Substitutions in a minibinder against a DUF1844 protein

The target was a bacterial DUF1844 domain-containing protein.

Target sequence: MSQTTENKNQKLFMYLVGTFQSSAWIALGKMKNPMTKKVEKNINQASFYIDLLDMIEVKMKGNLSEYEEQLLINTVSELKMSFMDEKDKMGNNIVQKNDDNNDLISQTNENLSYDKTGEE

Starting minibinder: QTFKERVKERLKEQFGDEFDDLKDIFDDVVPDDDDDDDGYSEEDVRIDVRAISSYFRNYLIMKELLEENQ

Modelled complex:
């Protein structure tokens, strides 16, 4: 692959990652959706974009520059942390009310007593 | 100082002169403090400057790619 084509491909890769990253942030409610002009939260949609980024890492393994791979790893790590925080808020409102409410009701309690895997 | 103004100042610091290219899209991604919120209560824990910054960087990358195709 020519040097000029590789330089363009790196920028295209950065744009691809950034596009899914922004879609994930929007779905996490961390930014106003520029198309609807509203802050919206859809945790399942956020999971979808994070899964896309994870899939890209798996499929392109061995074909990324060190810079590209580190960018993708850091992006996914940051999004997963934010996703887990948001998921814990939703799940904890139902299950993690440690106060005197053992019933599954609303979800506001992000602080699980341990870092459980909210990846599911 | 409104939440939107605080975000704008932080992004100006981060992007420097490139913020001039971003100001037209700033309103698309940063909510107004005064929409349905009489005393917007710093719900900026929901709005994350990292998200806005990544969107701005991605916008600048797109512009660069489009200019290179000219």
């Amino acid at each position: 692959m020519s040097q000029t084509t590789e330089n363009k491909n790196q920028k295209l890769f950065m744009y691809l990652v950034g596009t899914f990253q922004s879609s994930a942030w929007i779905a996490l409610g961390k930014m106003k959706n520029p198309m609807t002009k509203k802050v919206e939260k859809n945790i399942n949609q956020a999971s979808f974009y994070i899964d896309l980024l994870d899939m890209i890492e798996v499929k392109m393994k061995g074909n990324l520059s060190e810079y590209e791979e580190q960018l993708l790893i850091n992006t996914v790590s940051e999004l997963k942390m934010s996703f887990m925080d948001e998921k814990d808020k939703m799940g904890n409102n139902i299950v993690q009310k440690n106060d005197d409410n053992n019933d599954l009701i609303s979800q506001t309690n992000e602080n699980l007593s341990y870092d459980k895997t909210g990846e599911e | 100082q409104t939440f939107k103004e605080r975000v704008k100042e932080r992004l100006k610091e981060q992007f420097g002169d490139e913020f001039d290219d971003l100001k037209d899209i700033f309103d698309d991604v940063v909510p107004d403090d005064d929409d349905d919120d009489d005393g917007y209560s710093e719900e900026d824990v929901r709005i994350d400057v990292r998200a806005i910054s990544s969107y701005f960087r991605n916008y600048l990358i797109m512009k660069e790619l489009l200019e290179e195709n000219q």

All structures, and all verdicts on whether a change strengthened, weakened or maintained binding, came from computation rather than measurement.

The first step was R46A+R50M, in binder helix 3. Arg46 only grazed the target's Gly29 and Lys30, while Arg50 lay against its Trp25 and formed a salt bridge with its Glu78. Predicted binding was stronger, and the variant became the current lead. Ala46 made no lasting contact, Met50 still covered Trp25 and Glu78, and binder Asp32 gained a salt bridge to target Lys32, although some contacts with that target loop were lost. A flexible nonpolar chain may have suited the tryptophan ring better than a charged one, but the substitutions were not separated here.

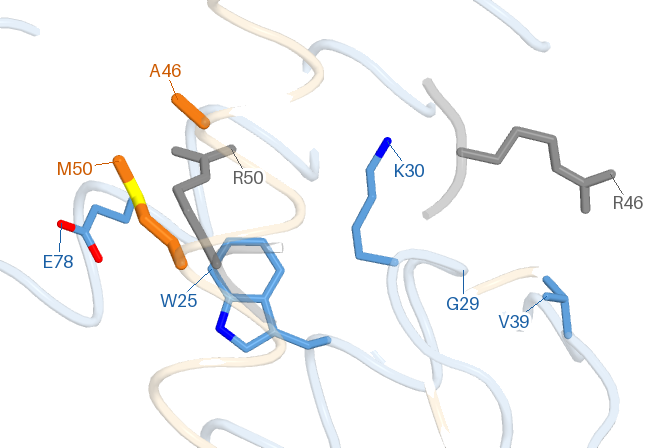
R50M and R46A are shown by target Trp25, Lys30 and Glu78, with old side chains gray, new ones orange and target residues blue. Throughout, dashed lines are the polar contacts of just the one model drawn; the discussion ignores those that don't recur across predictions.

Next came D27K+I47S+A51M+E68Q. In helix 2, Asp27 brushed target Lys32; in helix 3, Ile47 rested on target Trp25 and Lys30, Ala51 on Trp25, and Glu68 paired with target Lys11. The variant was far inferior by the score and could not be placed reliably on the target. Lost nonpolar contact, crowding at position 51 and a missing charge pair were all possible causes.

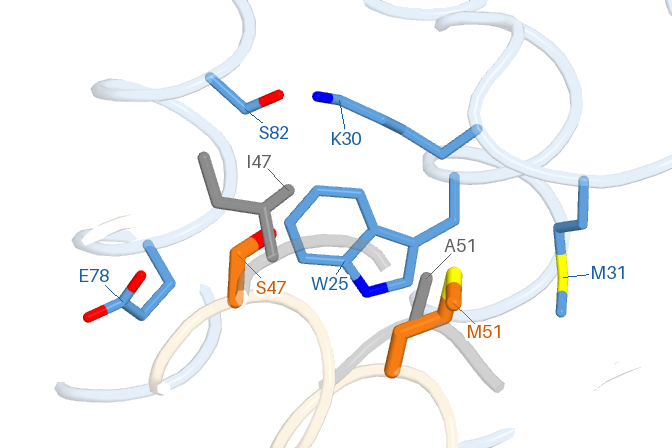
A51M and I47S are shown with target Trp25, Lys30 and Met31.

D17E+D28E lengthened two acidic side chains in helix 2. Asp17 had no regular partner, whereas Asp28 formed a salt bridge with target Lys37. Predicted binding was about the same, and the current lead was kept. Glu28 leaned on Lys37 without the salt bridge, and binder Pro31 reached target Val39, suggesting some latitude at this edge of the interface.

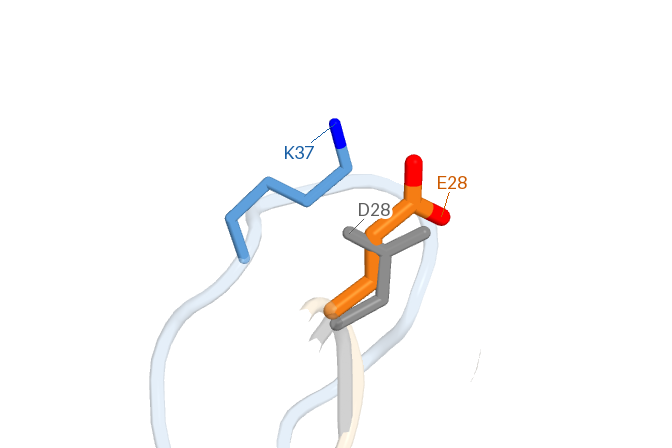
D28E is shown beside target Lys37.

In D28N+N58Y+L65K+E68P, the binder's salt-bridge partners for target Lys37 and Lys11 were both replaced. So were Asn58, which sat against target Tyr15 and Gly18 and hydrogen-bonded to Thr19, and Leu65, which lay on target Lys11 and Leu12. The combination was predicted to be severely damaging, and no dependable complex emerged. Tyrosine may have been too large for the close approach to Gly18, lysine could have repelled Lys11, and proline tends to disrupt helices.

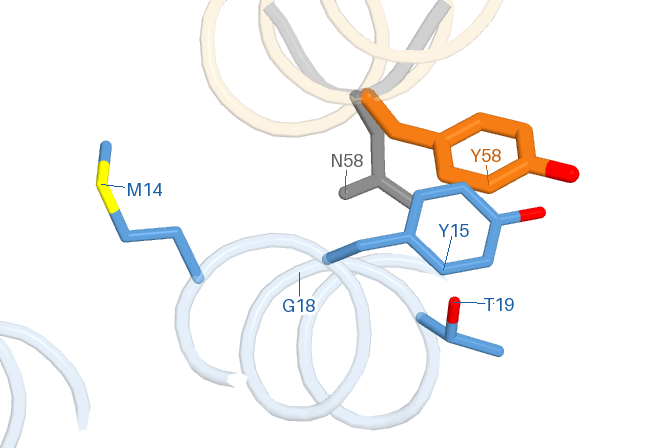
N58Y is overlaid on the earlier design's pose, near target Tyr15, Gly18 and Thr19.

I47H+M62Y put rings into helix 3, where Ile47 touched target Trp25 and Lys30 and Met62 touched target Tyr15. Predicted binding was much weaker. Tyr62 stayed against Tyr15, but His47 had no stable contact. Losing the nonpolar contact at position 47 was a plausible cause, though a cost from the tyrosine could not be excluded.

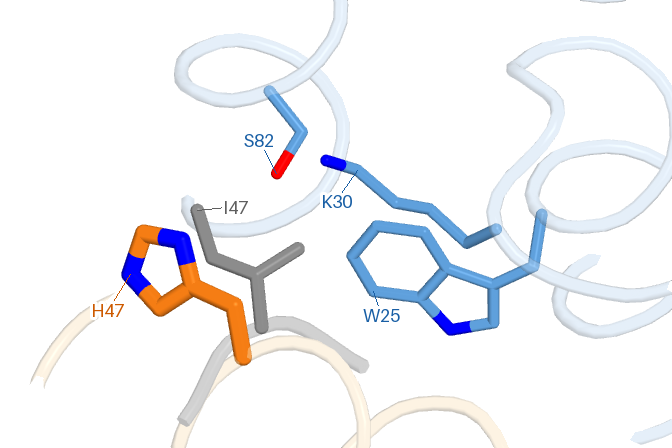
I47H is shown with target Trp25, Lys30 and Ser82.

The step D28E+M50R revisited Asp28, paired with target Lys37, and Met50, lying on target Trp25 and Glu78. By the score it was inferior to the current lead. Arg50 regained its salt bridge to Glu78, while Glu28 left Lys37 and merely skimmed target Lys32. Since D28E had been tolerated earlier, the arginine was the likelier liability: an exposed salt bridge may not repay the cost of stripping water from its charges.

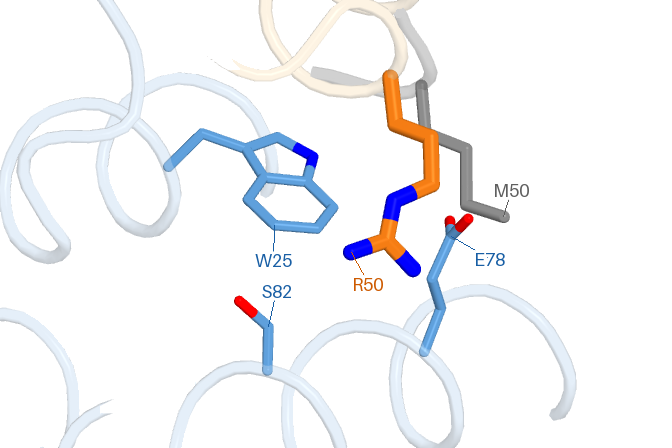
M50R is shown with target Trp25, Glu78 and Ser82.

L65E+E68R altered the end of helix 3, where Leu65 covered target Lys11 and Leu12 and Glu68 paired with Lys11. This was predicted to be highly damaging. Glu65 only grazed target Lys8, and Arg68 found no steady partner. Lysine offers both a hydrocarbon stalk and a positive tip, and the original pair had probably complemented both parts of Lys11.

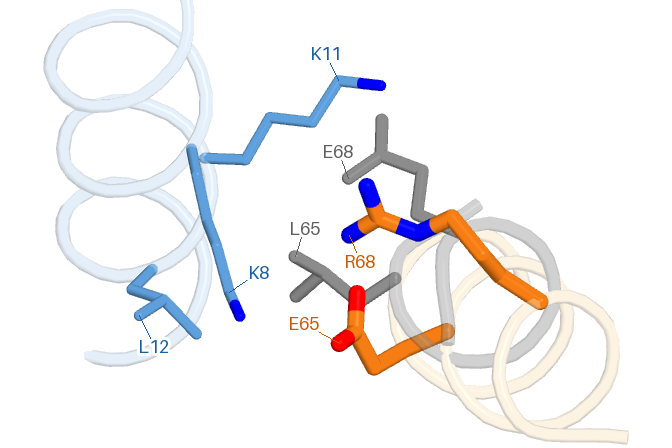
L65E and E68R are shown near target Lys8, Lys11 and Leu12.

With D48M+S54A, two polar residues of helix 3 became nonpolar. Asp48 had lightly touched target Lys30, and Ser54 had rested on target Gln21. The pair was superior by the score and was carried forward. Met48 and Ala54 kept the same partners, so the contacts did not explain the gain. Both favor a helix more than the residues they replaced, which may have steadied the binding surface.

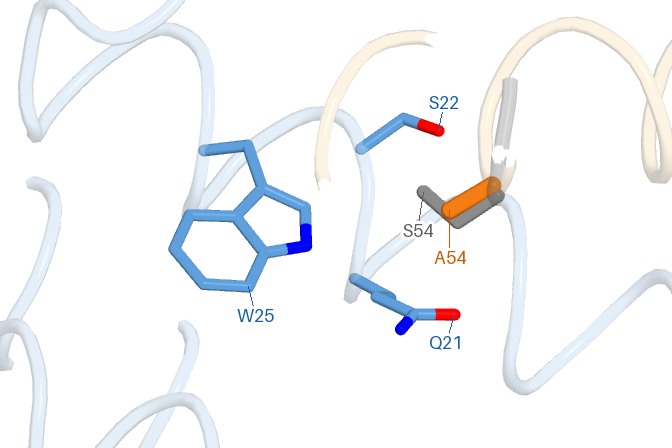
S54A is shown with target Gln21, Ser22 and Trp25.

F3T+P31I+I47V+E64D ranged across the binder. Phe3 in helix 1 had no consistent target contact, Pro31 in the loop touched target Met31 and Val39, Ile47 lay on target Trp25 and Lys30, and Glu64 lay along target Lys11 in a salt bridge. The set was predicted to be advantageous and became the current lead. Ile31 added target Lys30 to the proline's contacts, Val47 kept its partners, and Asp64 retained just the salt bridge. Binder Ala51 now also met target Lys30 and Met31. A closer fit around that target loop was a reasonable explanation, but no single substitution could be credited.

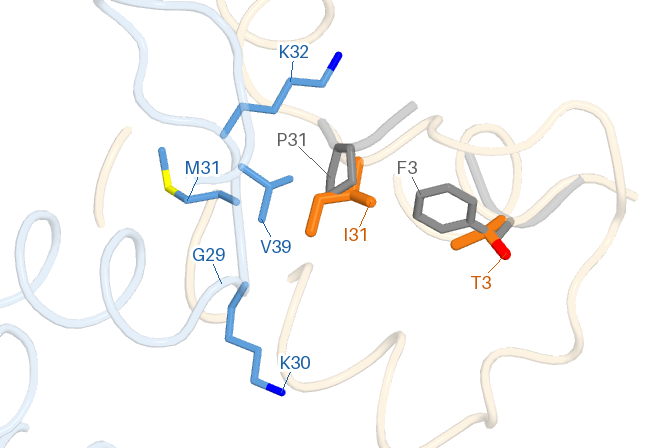
P31I and F3T are shown, along with target Lys30, Met31 and Val39.

D28N+A51G+N58D+E68D followed. Asp28 and Glu68 paired with target Lys37 and Lys11, Ala51 nestled among target Trp25, Lys30 and Met31, and Asn58 hydrogen-bonded to target Thr19. Predicted binding fell steeply, with no trustworthy arrangement of the two chains. Glycine would remove a methyl group and loosen the helix, and aspartate at 58 would bring a charge into a tight contact; either could have contributed.

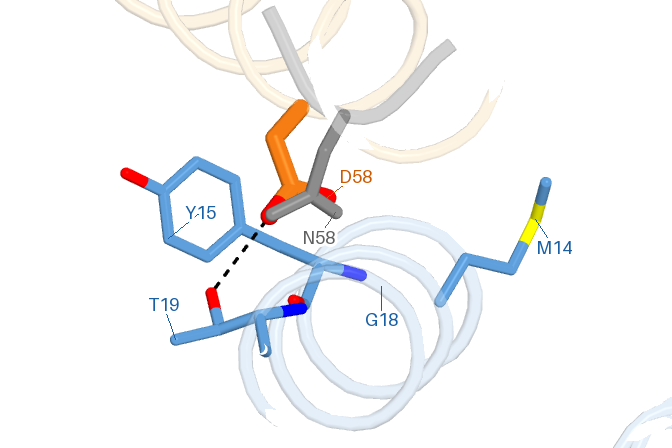
N58D is shown with target Tyr15, Gly18 and Thr19.

A51F+L65Q enlarged the alanine beside target Trp25, Lys30 and Met31 and put a polar residue in place of the leucine on target Lys11 and Leu12. The score placed this variant far below the current lead, and its binding position was uncertain. A phenyl ring may not have fitted where a methyl group had, while glutamine offered less nonpolar surface than leucine.

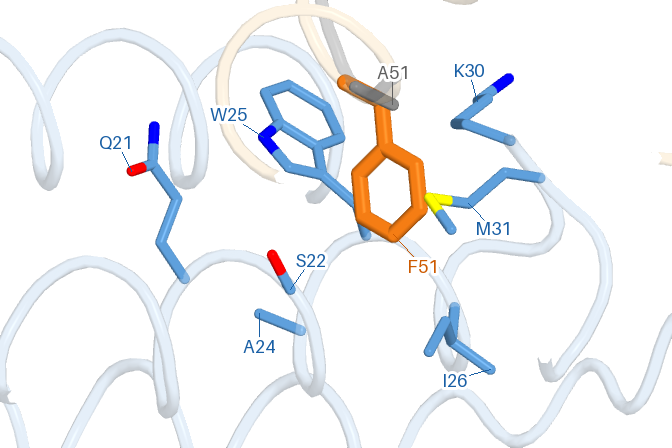
A51F is overlaid on the earlier design's pose, among target Trp25, Ile26, Lys30 and Met31.

D28T+D32N+A51Q+N58R changed Asp28, paired with target Lys37, and loop residue Asp32, which brushed target Lys32. It also replaced Ala51 by target Trp25 and Asn58 by target Thr19. The result was much weaker predicted binding. Thr28 touched target Pro34 instead of Lys37, Asn32 made no lasting contact, and Arg58 hydrogen-bonded to target Tyr15 instead of Thr19. Gln51 lost target Met31, and binder Val47 came away from Trp25 and Lys30, as though the longer side chains had displaced the helix.

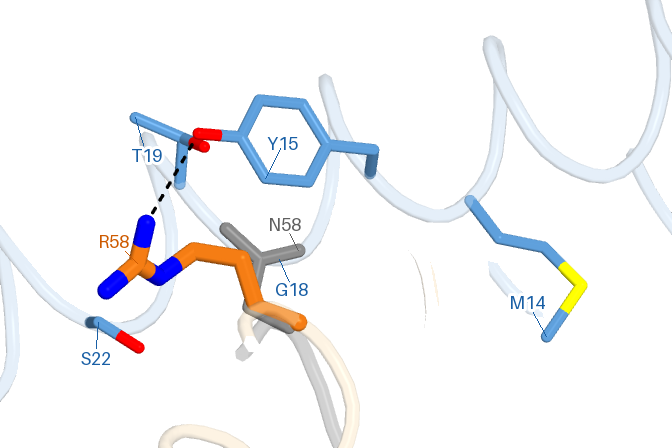
N58R is shown with target Tyr15, Gly18, Thr19 and Ser22.

I31V+V47A+A51L+I61V varied size while staying nonpolar. Binder Ile31, Val47 and Ala51 together covered target Trp25, Lys30, Met31 and Val39, and Ile61 lay on target Lys11, Met14 and Tyr15. The step proved far inferior by the score. Val31 lost Lys30, Ala47 had no steady contact, and Val61 kept only Lys11. Leu51 held the alanine's partners, but binder Met50, Ala54 and Tyr55 lost target Glu78, Gln21 and Pro34, respectively. The leucine may have wedged the surfaces apart just as the shortened residues lost reach.

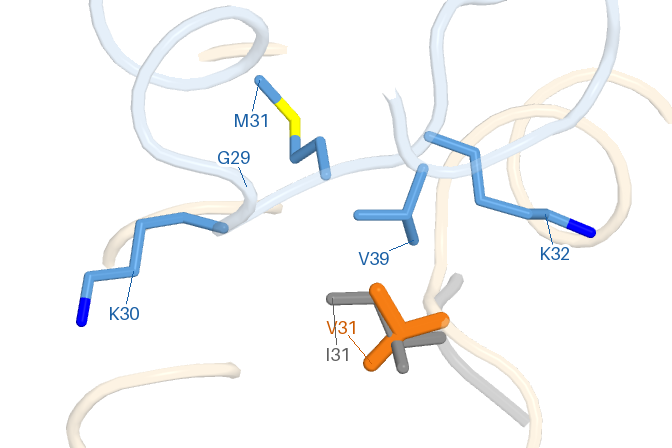
I31V is shown with target Lys30, Met31 and Val39.

N58A+I61W involved neighboring turns of helix 3, with Asn58 on target Tyr15, Gly18 and Thr19 and Ile61 on target Lys11, Met14 and Tyr15. It was predicted to be very damaging, and the complex could not be modelled with confidence. Alanine could not supply the side-chain hydrogen bond to Thr19, and tryptophan may have been too bulky, but their shares were unknown.

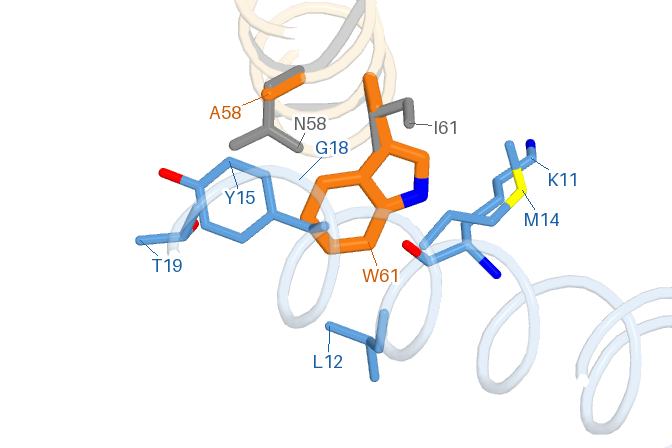
N58A and I61W are overlaid on the earlier design's pose, near target Lys11, Met14, Tyr15 and Thr19.

M48L+E68R replaced a methionine in glancing contact with target Lys30 and the glutamate paired with target Lys11. Predicted binding was far weaker, with no reliable placement of the binder. Both variants carrying Arg68 had now fared badly, consistent with a cost for facing Lys11 with a positive charge, although neither tested it alone.

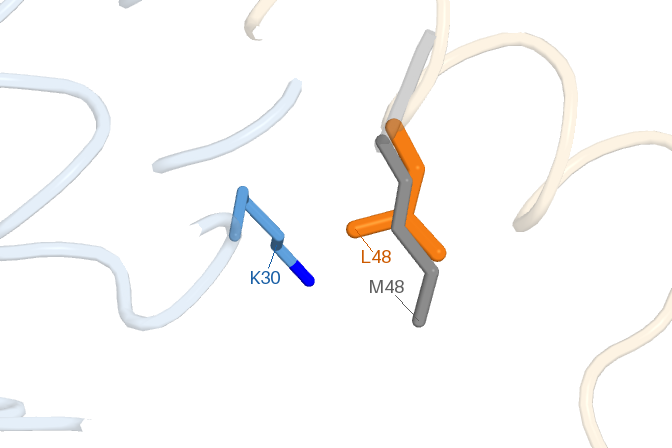
M48L is overlaid on the earlier design's pose, beside target Lys30.

In A51Y+Y55R, both original residues touched target Met31; Ala51 also met target Trp25 and Lys30, and Tyr55 met target Pro34. This variant was greatly inferior by the score, and its contacts could not be assigned confidently. Crowding at 51 was again plausible, as was a mismatch between arginine and a nonpolar patch in a lysine-rich loop.

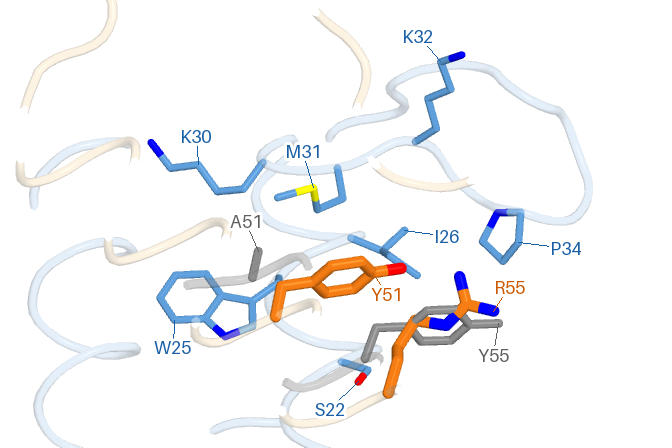
A51Y and Y55R are shown with target Trp25, Met31, Lys32 and Pro34.

Y55S+I61V shortened Tyr55, on target Met31 and Pro34, and Ile61, on target Lys11, Met14 and Tyr15. Predicted binding weakened sharply. Ser55 no longer reached Pro34, Val61 no longer reached Tyr15, and binder Ala51 lost target Lys30. The smaller side chains probably left too little surface in contact.

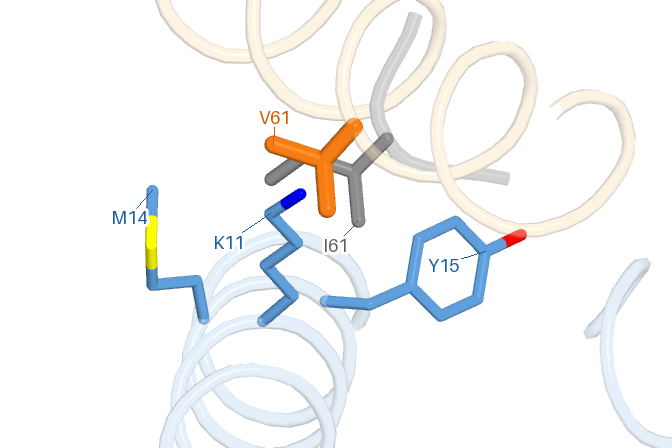
I61V is shown with target Lys11, Met14 and Tyr15.

The best design overall came from the ninth step and carried F3T+P31I+R46A+I47V+D48M+R50M+S54A+E64D. It was far superior to the starting design by the score, and its interface was predicted with confidence.

Final sequence: QTTKERVKERLKEQFGDEFDDLKDIFDDVVIDDDDDDDGYSEEDVAVMVMAISAYFRNYLIMKDLLEENQ

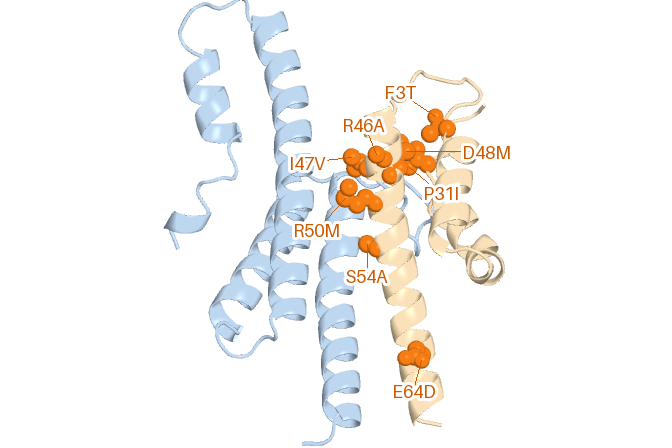
The whole final complex is shown with the target pale blue, the binder pale orange and side chains that differ from the start as orange spheres.

The predictions favored a binder whose helix 3 presented a closely fitted, largely nonpolar face. Around target Gln21, Trp25, Lys30 and Met31, that meant valine or isoleucine at binder position 47, methionine rather than arginine at 50, and alanine at 51 and 54. The target loop from Lys30 to Val39 was met by binder Val29, with its backbone hydrogen bond to target Lys32, together with Ile31, Ile52, the Tyr55 ring and an acid at 28 near target Lys37. Farther along, the favored designs kept the small neutral Asn58 for target Thr19, nonpolar Ile61, Met62 and Leu65 over the target's Lys11 to Tyr15 stretch, and acids at 64 and 68 for Lys11.

The predictions disfavored variants with glycine or a larger residue at 51, any tested replacement of Asn58, polar residues at 47 or 65, serine or arginine at 55, valine or tryptophan at 61, or a positive charge at 68. Because the substitutions always came in groups, these preferences remained inferences from the pattern across variants.